# An antibody Fv on the helix and loops of a (2Fe-2S)-binding protein

The target is a (2Fe-2S)-binding protein from Pseudomonadota, possibly one domain of a longer chain.

Target: MRIDRCVCKGRTFAELLALGATMDFDPDLVALATGASLDCGTCRPWLERALRERRPCFEPAVGSHPQGAALLAHFGAGRCG

Starting binder, heavy and light variable domains: VH: QVQLVQSGGGLVKPGGSLRLSCAASGFTLSNTPMSWIRQAPGKGLEWVSDIEPDGSDIEYADFVKGRLTISRDNVKNSMYLHMNSLRVEDTAVYYCARRVRMFAVWGQGTLVTVSA VL: EIVMTQSPGTLSLSPGETATLSCRASQMASSVRAAWYQQRRGQAPRLLIYGIKYRFTDTPDRFRGSGSGTDFILTISRLEPEDFAVYYCQYTSRRSATFGQGTKLEIK

The two are predicted to dock like this:
Amino acid sequence: MRIDRCVCKGRTFAELLALGATMDFDPDLVALATGASLDCGTCRPWLERALRERRPCFEPAVGSHPQGAALLAHFGAGRCG
Amino acid sequence: QVQLVQSGGGLVKPGGSLRLSCAASGFTLSNTPMSWIRQAPGKGLEWVSDIEPDGSDIEYADFVKGRLTISRDNVKNSMYLHMNSLRVEDTAVYYCARRVRMFAVWGQGTLVTVSA
Amino acid sequence: EIVMTQSPGTLSLSPGETATLSCRASQMASSVRAAWYQQRRGQAPRLLIYGIKYRFTDTPDRFRGSGSGTDFILTISRLEPEDFAVYYCQYTSRRSATFGQGTKLEIK
Repeated sequence: MRIDRCVCKGRTFAELLALGATMDFDPDLVALATGASLDCGTCRPWLERALRERRPCFEPAVGSHPQGAALLAHFGAGRCG
Repeated sequence: QVQLVQSGGGLVKPGGSLRLSCAASGFTLSNTPMSWIRQAPGKGLEWVSDIEPDGSDIEYADFVKGRLTISRDNVKNSMYLHMNSLRVEDTAVYYCARRVRMFAVWGQGTLVTVSA
Repeated sequence: EIVMTQSPGTLSLSPGETATLSCRASQMASSVRAAWYQQRRGQAPRLLIYGIKYRFTDTPDRFRGSGSGTDFILTISRLEPEDFAVYYCQYTSRRSATFGQGTKLEIK
């Protein structure tokens, strides 16, 4: 599956990383500025990881994650480009 | 659209109990840290308690430990403050708030009056 | 634990003036954990400034936050009638969220 955005706000991790560079990559500051992760919250752990690792996209295997089916339904299939 | 709607306050005698409710709309409460904050009449804001999304990290202010219990029902998209052994000094407006290190979304407040 | 102390307790000014509100932490405080709130009479508090200097949604640009270390400042330029309210600074730690005691900004 491809995880590269906060789906509920339509905000990509690439754009959130660009903003985060001005905010010490702090996930709470980025969330307050954009609304990202604040509505449904499903992307929050991935947003935190994206900002920590400076990484705009993740490809976790569905079968290797405890909630993989739910994450696939939320984020969708695909690969990082 | 995004809001917190509170209920459950009222007048109670010292030693009594109340349950305050905080229902979320426009967002999913289950993935959001939440807090209770109170304000005595004419006084400042006091943090009361926090609960993390998974319920594993719950903190209370020292002045309420052992008497108040915060909980969450993610199916009902609601948070609760269970108040026991109430004292006159617990008289305040109680706010629920969504915590993202800061409190960007507040409920309207619920008055709790503790009086003989 | 961190105690937040605000000064002055009350500030009396006229519309059009500039207000300077101070907040001091009892020990070194991270800017990412500092915030300012406005509370108008009869209303819930509302977030104005987070992370010391970032204006929250719908906060007018006349509100400016600054500070470092233990000292935090809220400056309100060109005061409007709706700005006369109580202001709270806040610091969030692992153990608690700590509010200052408030500064009442009142019309002269």

Structures and outcomes here are computed, not measured, so whether any of these designs binds is unknown. H: and L: mark the binder's heavy and light chains; residues without a prefix belong to the target. Numbering runs sequentially along each chain.

The site combines helix residues (T22, D28, L29, A31, L32, A33) with loop residues (M23, D24, D26, L38, D39, C40, G41). It offers greasy leucines beside several acids. In the starting model, CDR-H1 lies along D39 and C40, CDR-H3 reaches D28, L32 and L38, and the light chain covers M23, L29 and A33.

## CDR-H1 beside D39 and C40

The first variant carries H:T28N. Introducing this substitution is predicted to leave binding to the target intact. H:T28 sits in CDR-H1, where its backbone hydrogen-bonds to the backbone of D39. In the variant H:N28 makes only slight contact with D39. The lost bond seems to matter little to the prediction, perhaps because neighboring contacts hold the loop. The starting design is kept.

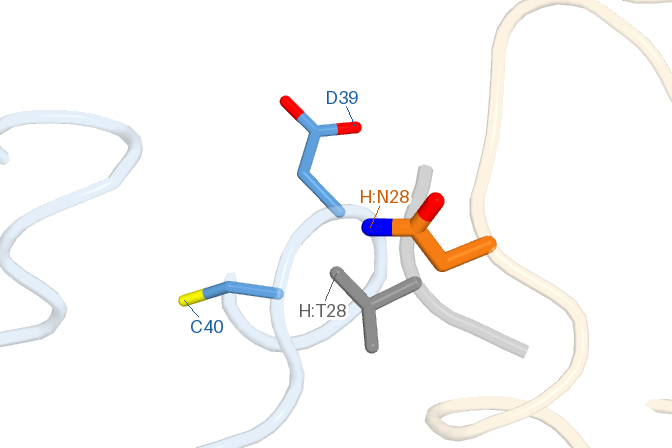
H:T28N beside target residues D39 and C40, with the old side chain in gray, the new one in orange and the target in blue. Each close-up shows one of several predicted models, with close polar atoms joined by dashes; the text follows the consensus of the predictions, so the two can differ.

The next variant places proline at the same position. So, H:T28P versus the best design so far: the two are predicted to bind about equally. The backbone bond to D39 is gone again, but H:P28 rests against C40, and L:Y50 and L:F56 gain contacts with A33 and L32. These small nonpolar contacts may offset the loss. H:T28 stays.

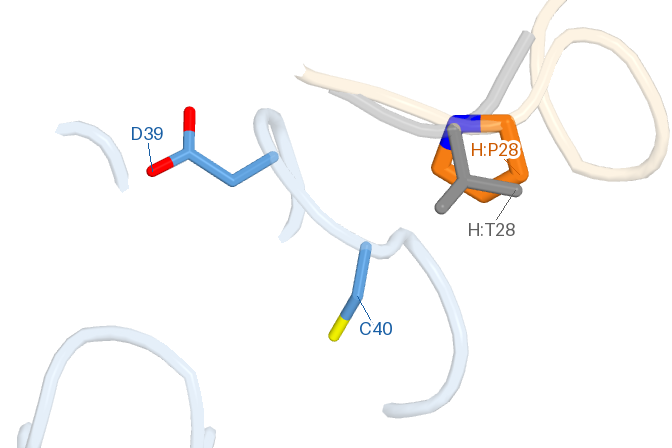
H:T28P beside target residues D39 and C40.

## A light-chain glycine near L29

Here the substitution is L:G51P, in CDR-L2. Binding to the target is what is assessed, and the variant is predicted to bind less strongly than the best design so far. L:G51 has only a light contact with L29 to begin with, and the variant's model is too uncertain to show what replaces it. Proline is bulkier and more rigid than glycine, which may disturb the loop. L:G51 is retained.

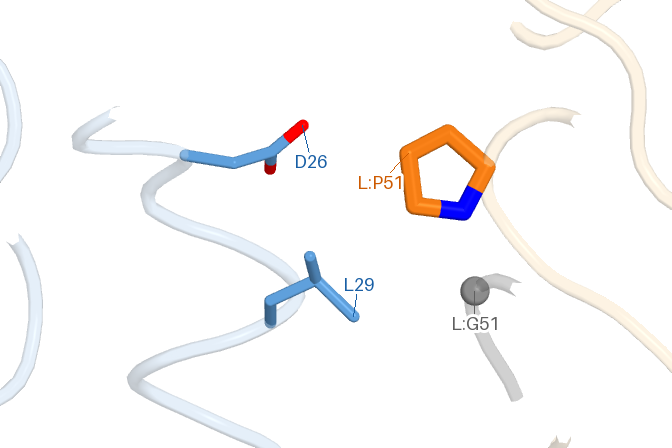
L:G51P beside target residues D26 and L29.

## Combined changes in the heavy-chain loops

One variant joins H:T28H, H:N31Q and H:R98F. Introducing the three together is predicted to lower binding to the target. Before the change, the side chains of H:N31 and H:R98 hydrogen-bond to the backbones of C40 and L38, while H:T28 makes its backbone bond to D39. No reliable contacts can be read for the replacements. Phenylalanine cannot supply arginine's charge or polar side chain, a plausible part of the problem, but the three effects cannot be separated. None is carried forward.

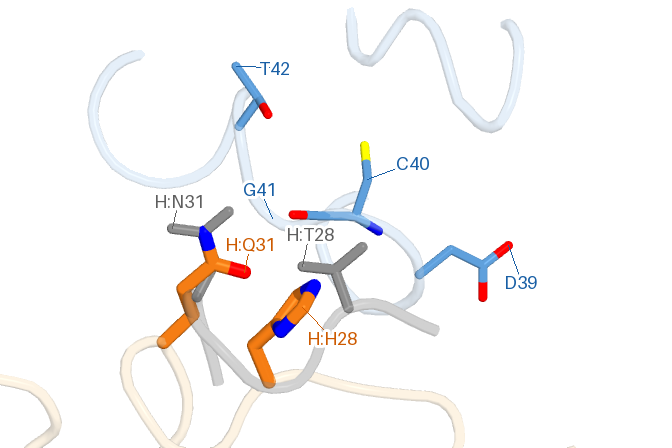
H:N31Q and H:T28H beside target residues D39, C40, G41 and T42.

Another variant combines H:V100L, H:R101K and L:Y50H. So, this triple variant versus the best design so far: it is predicted to bind more weakly. H:V100 touches D28, L32 and L38; H:R101 forms a salt bridge with D28; L:Y50 lies on L29 and L32 and hydrogen-bonds to the backbone of A33. The new model is again too uncertain to trace these contacts. Lysine keeps the positive charge, so the size change at H:100 or the smaller, more polar ring at L:50 may be costlier. All three original residues remain.

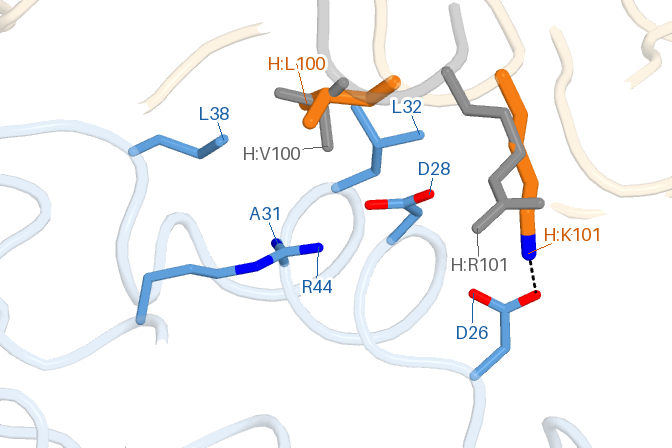
H:V100L and H:R101K beside target residues D26, D28, A31, L32, L38 and R44.

A further variant brings H:N31Y, H:R98L and H:V100T. Binding is assessed once more, and the variant is predicted to bind less strongly than the best design so far. The starting residues contribute side-chain hydrogen bonds to the backbones of C40 and L38, plus valine's nonpolar contact with the leucines. With no dependable model of the variant, the cause stays open, though leucine at H:98 does remove a charged, polar group. The starting design still stands.

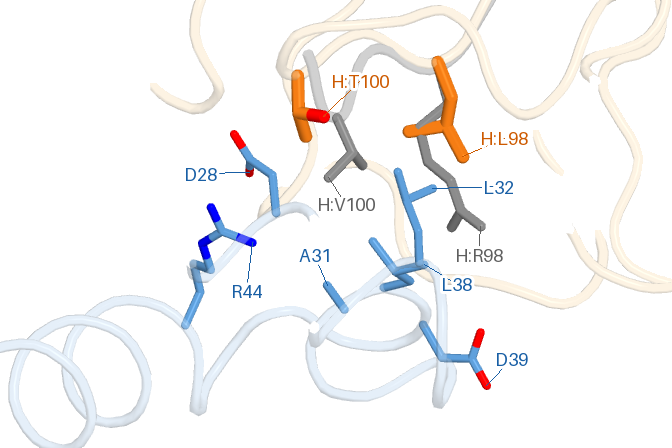
H:R98L and H:V100T, with the variant laid onto the earlier design's pose, beside target residues D28, A31, L32, L38, D39 and R44.

## CDR-L1 over D26 and L29

This variant has the single substitution L:V32N. Introducing it is predicted to raise binding to the target by a large margin. L:V32 lies against D26 and L29; L:N32 keeps the contact with L29 but not the one with D26. Elsewhere, L:Y50 gains contact with A33 and L:F56 with L32. A polar side chain probably suits this acidic neighborhood better than valine does. L:V32N is carried forward into the best design so far.

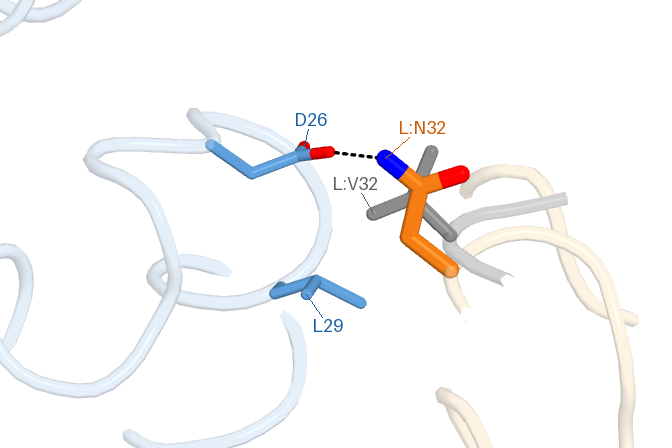
L:V32N beside target residues D26 and L29.

## CDR-H1 again, at C40 and G41

On that new background comes H:N31S. So, the serine variant versus the best design so far: they are predicted to bind about equally. H:N31 hydrogen-bonds to the backbone of C40 and lies against G41. H:S31 has only faint contacts, spread over L38, D39, C40 and G41. Serine is smaller but still polar, which may be enough here. H:N31 is kept.

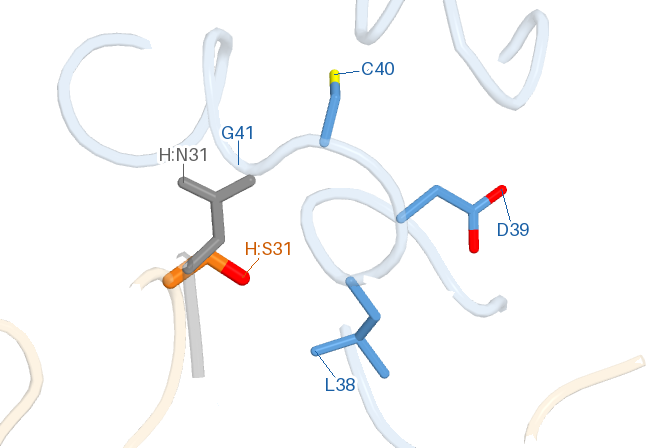
H:N31S beside target residues L38, D39, C40 and G41.

## Aromatic residues over L32, M23 and L29

The next variant combines H:T32A, H:M102F and L:Y54F. In the assessment of binding, it is predicted to bind more strongly than the best design so far. H:102 moves from a slight contact with L32 to a fuller one. L:F54 gives up tyrosine's hydrogen bond to the backbone of T22, yet keeps M23 and adds L29. H:32 has no steady target contact before or after. Larger nonpolar contact may outweigh the lost bond, although the shares of the three substitutions are unknown. All three are carried forward.

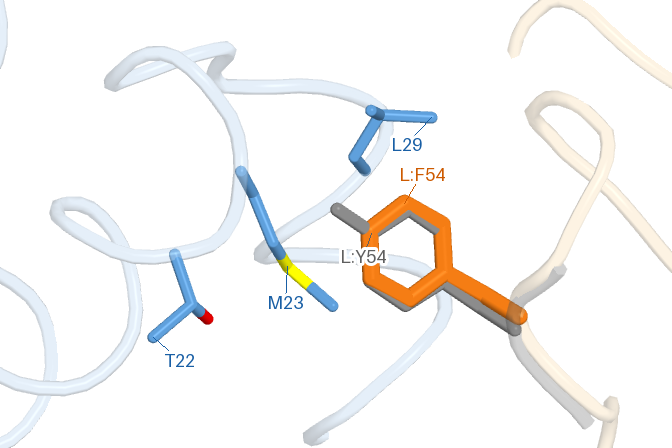
L:Y54F beside target residues T22, M23 and L29.

## The end of CDR-H3, with two distant positions

Now H:S56T, H:A104D and L:T92A are made together. Introducing them is predicted to raise binding to the target. H:56 and L:92 have no steady contact with the target in either model. H:D104 rests on L32, which H:A104 only grazes, and CDR-H1 regains its contacts with D39 through H:F27 and the backbone of H:T28. An acid beside a leucine is not an obvious gain, so the contacts do not fully explain the result. All three substitutions join the best design so far.

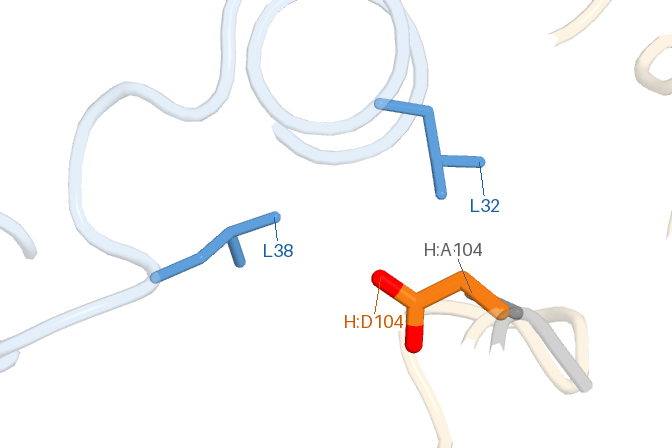
H:A104D beside target residues L32 and L38.

## Both chains around the acidic loop

A variant with H:G26R, L:N32L and L:Y50W follows. So, this combination versus the best design so far: it is predicted to bind far more weakly. In the parent, L:N32 hydrogen-bonds to D24 and L:Y50 to the backbone of A33; leucine and tryptophan keep nonpolar contacts but lose both bonds. H:R101 also loses its salt bridge with D28, while H:R98 gains one with D39. Added greasy surface apparently does not repay the lost polar contacts, though no single substitution can be blamed. The parent is retained.

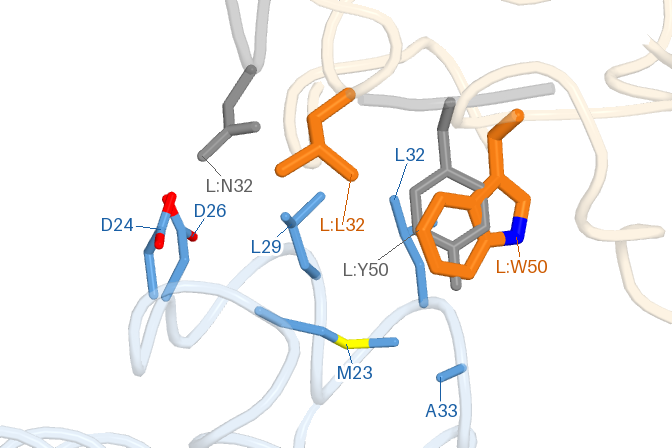
L:N32L and L:Y50W beside target residues M23, D24, D26, L29, L32 and A33.

## CDR-H3 between the acids and the leucines

One variant trims CDR-H3 with H:R98A, H:V100A and H:D104N. Its binding to the target is predicted to be far weaker than that of the best design so far. H:A98 loses the hydrogen bond to the backbone of L38, and H:A100 loses contact with L38. H:R99 takes over a similar bond, but H:R101 loses its salt bridge with D26. H:N104 still rests on L32. The smaller side chains probably leave the leucines less well covered. None is adopted.

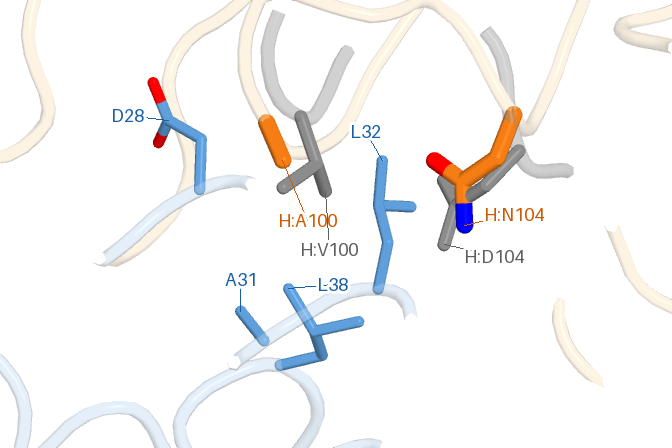
H:V100A and H:D104N beside target residues D28, A31, L32 and L38.

H:V100L is then made alone. Introducing it is predicted to lower binding to the target. Leucine keeps L32 and L38 but loses contact with D28, and a new contact between L:Y50 and A33 does not compensate. The extra bulk may fit this spot poorly. H:V100 remains.

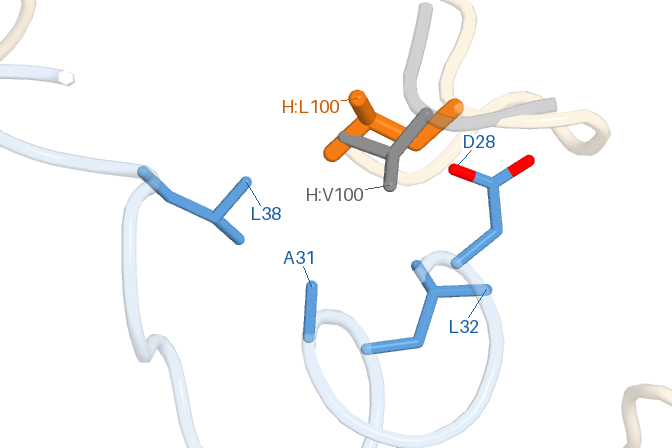
H:V100L beside target residues D28, A31, L32 and L38.

H:R101K, also alone, comes next. So, the lysine variant versus the best design so far: they are predicted to bind about equally. Both side chains form salt bridges with D26 and D28, as expected when the positive charge is preserved. H:R101 is kept.

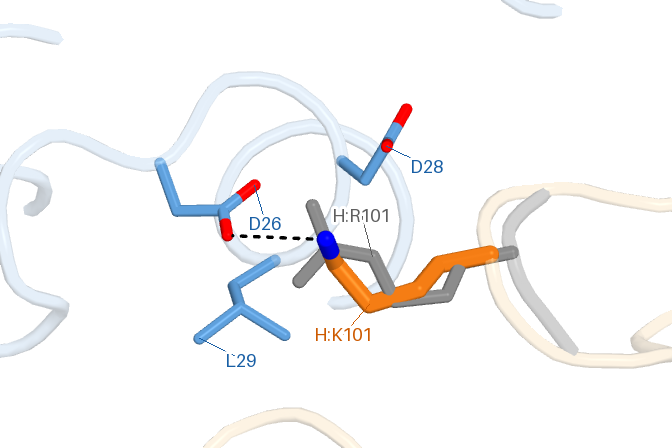
H:R101K beside target residues D26, D28 and L29.

The same lysine then appears with H:G26N and H:R98N. Where binding is concerned, this variant is predicted to be far weaker than the best design so far. H:N98 has no steady target contact, H:K101 keeps D26 but loses its salt bridge with D28, and the whole binder shifts, taking CDR-H1 off D39. Since lysine alone is tolerated, suspicion falls on the other two substitutions, perhaps on the loss of arginine's charge at H:98. The parent stands.

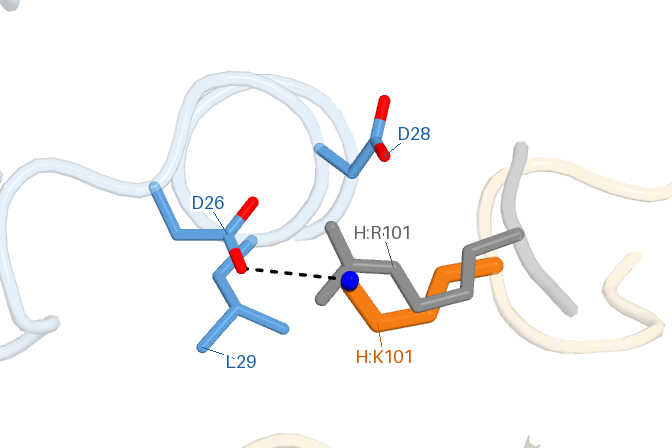
H:R101K beside target residues D26, D28 and L29.

## What this target wants from a binder

The best design overall carries L:V32N, H:T32A, H:M102F, L:Y54F, H:S56T, H:A104D and L:T92A, and is predicted to bind far better than the starting design.

Final binder, heavy and light variable domains: VH: QVQLVQSGGGLVKPGGSLRLSCAASGFTLSNAPMSWIRQAPGKGLEWVSDIEPDGTDIEYADFVKGRLTISRDNVKNSMYLHMNSLRVEDTAVYYCARRVRFFDVWGQGTLVTVSA VL: EIVMTQSPGTLSLSPGETATLSCRASQMASSNRAAWYQQRRGQAPRLLIYGIKFRFTDTPDRFRGSGSGTDFILTISRLEPEDFAVYYCQYASRRSATFGQGTKLEIK

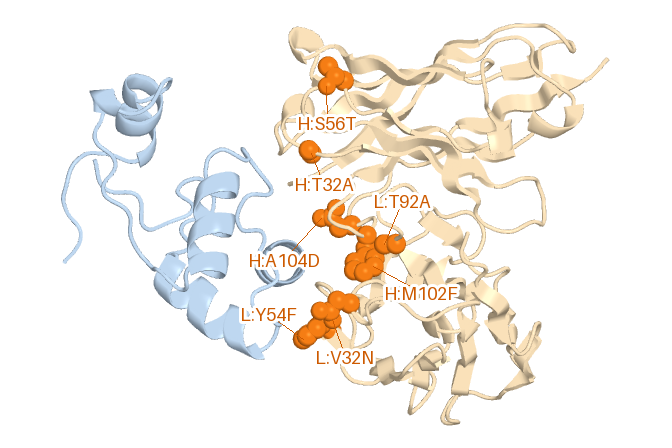
The whole final complex, with the target in pale blue, the binder in pale orange and the side chains that differ from the start as orange spheres.

The predictions favor a positive charge at H:101, facing D26 and D28; arginine and lysine serve about equally. They favor valine at H:100, where leucine alone is worse, and alanine and threonine appear only in weaker combinations. Arginine at H:98, bonded to the backbone of L38, looks valuable: every variant that replaces it does worse, but always alongside other changes.

On the light chain, the clearest single lesson is asparagine at L:32, near D24 and L29. Tyrosine at L:50 and glycine at L:51 also deserve protection, the first with less certainty because it was changed only in combinations. Aromatic residues at H:102 and L:54 suit the nonpolar patch of L32, M23 and L29, though their separate worth is untested, as is that of aspartate at H:104.

CDR-H1 is more forgiving. H:28 accepts asparagine or proline, and H:31 accepts serine, with little predicted change. What the predictions advise against is trading polar or charged contacts for greasy bulk, and changing several contact residues of CDR-H3 at once.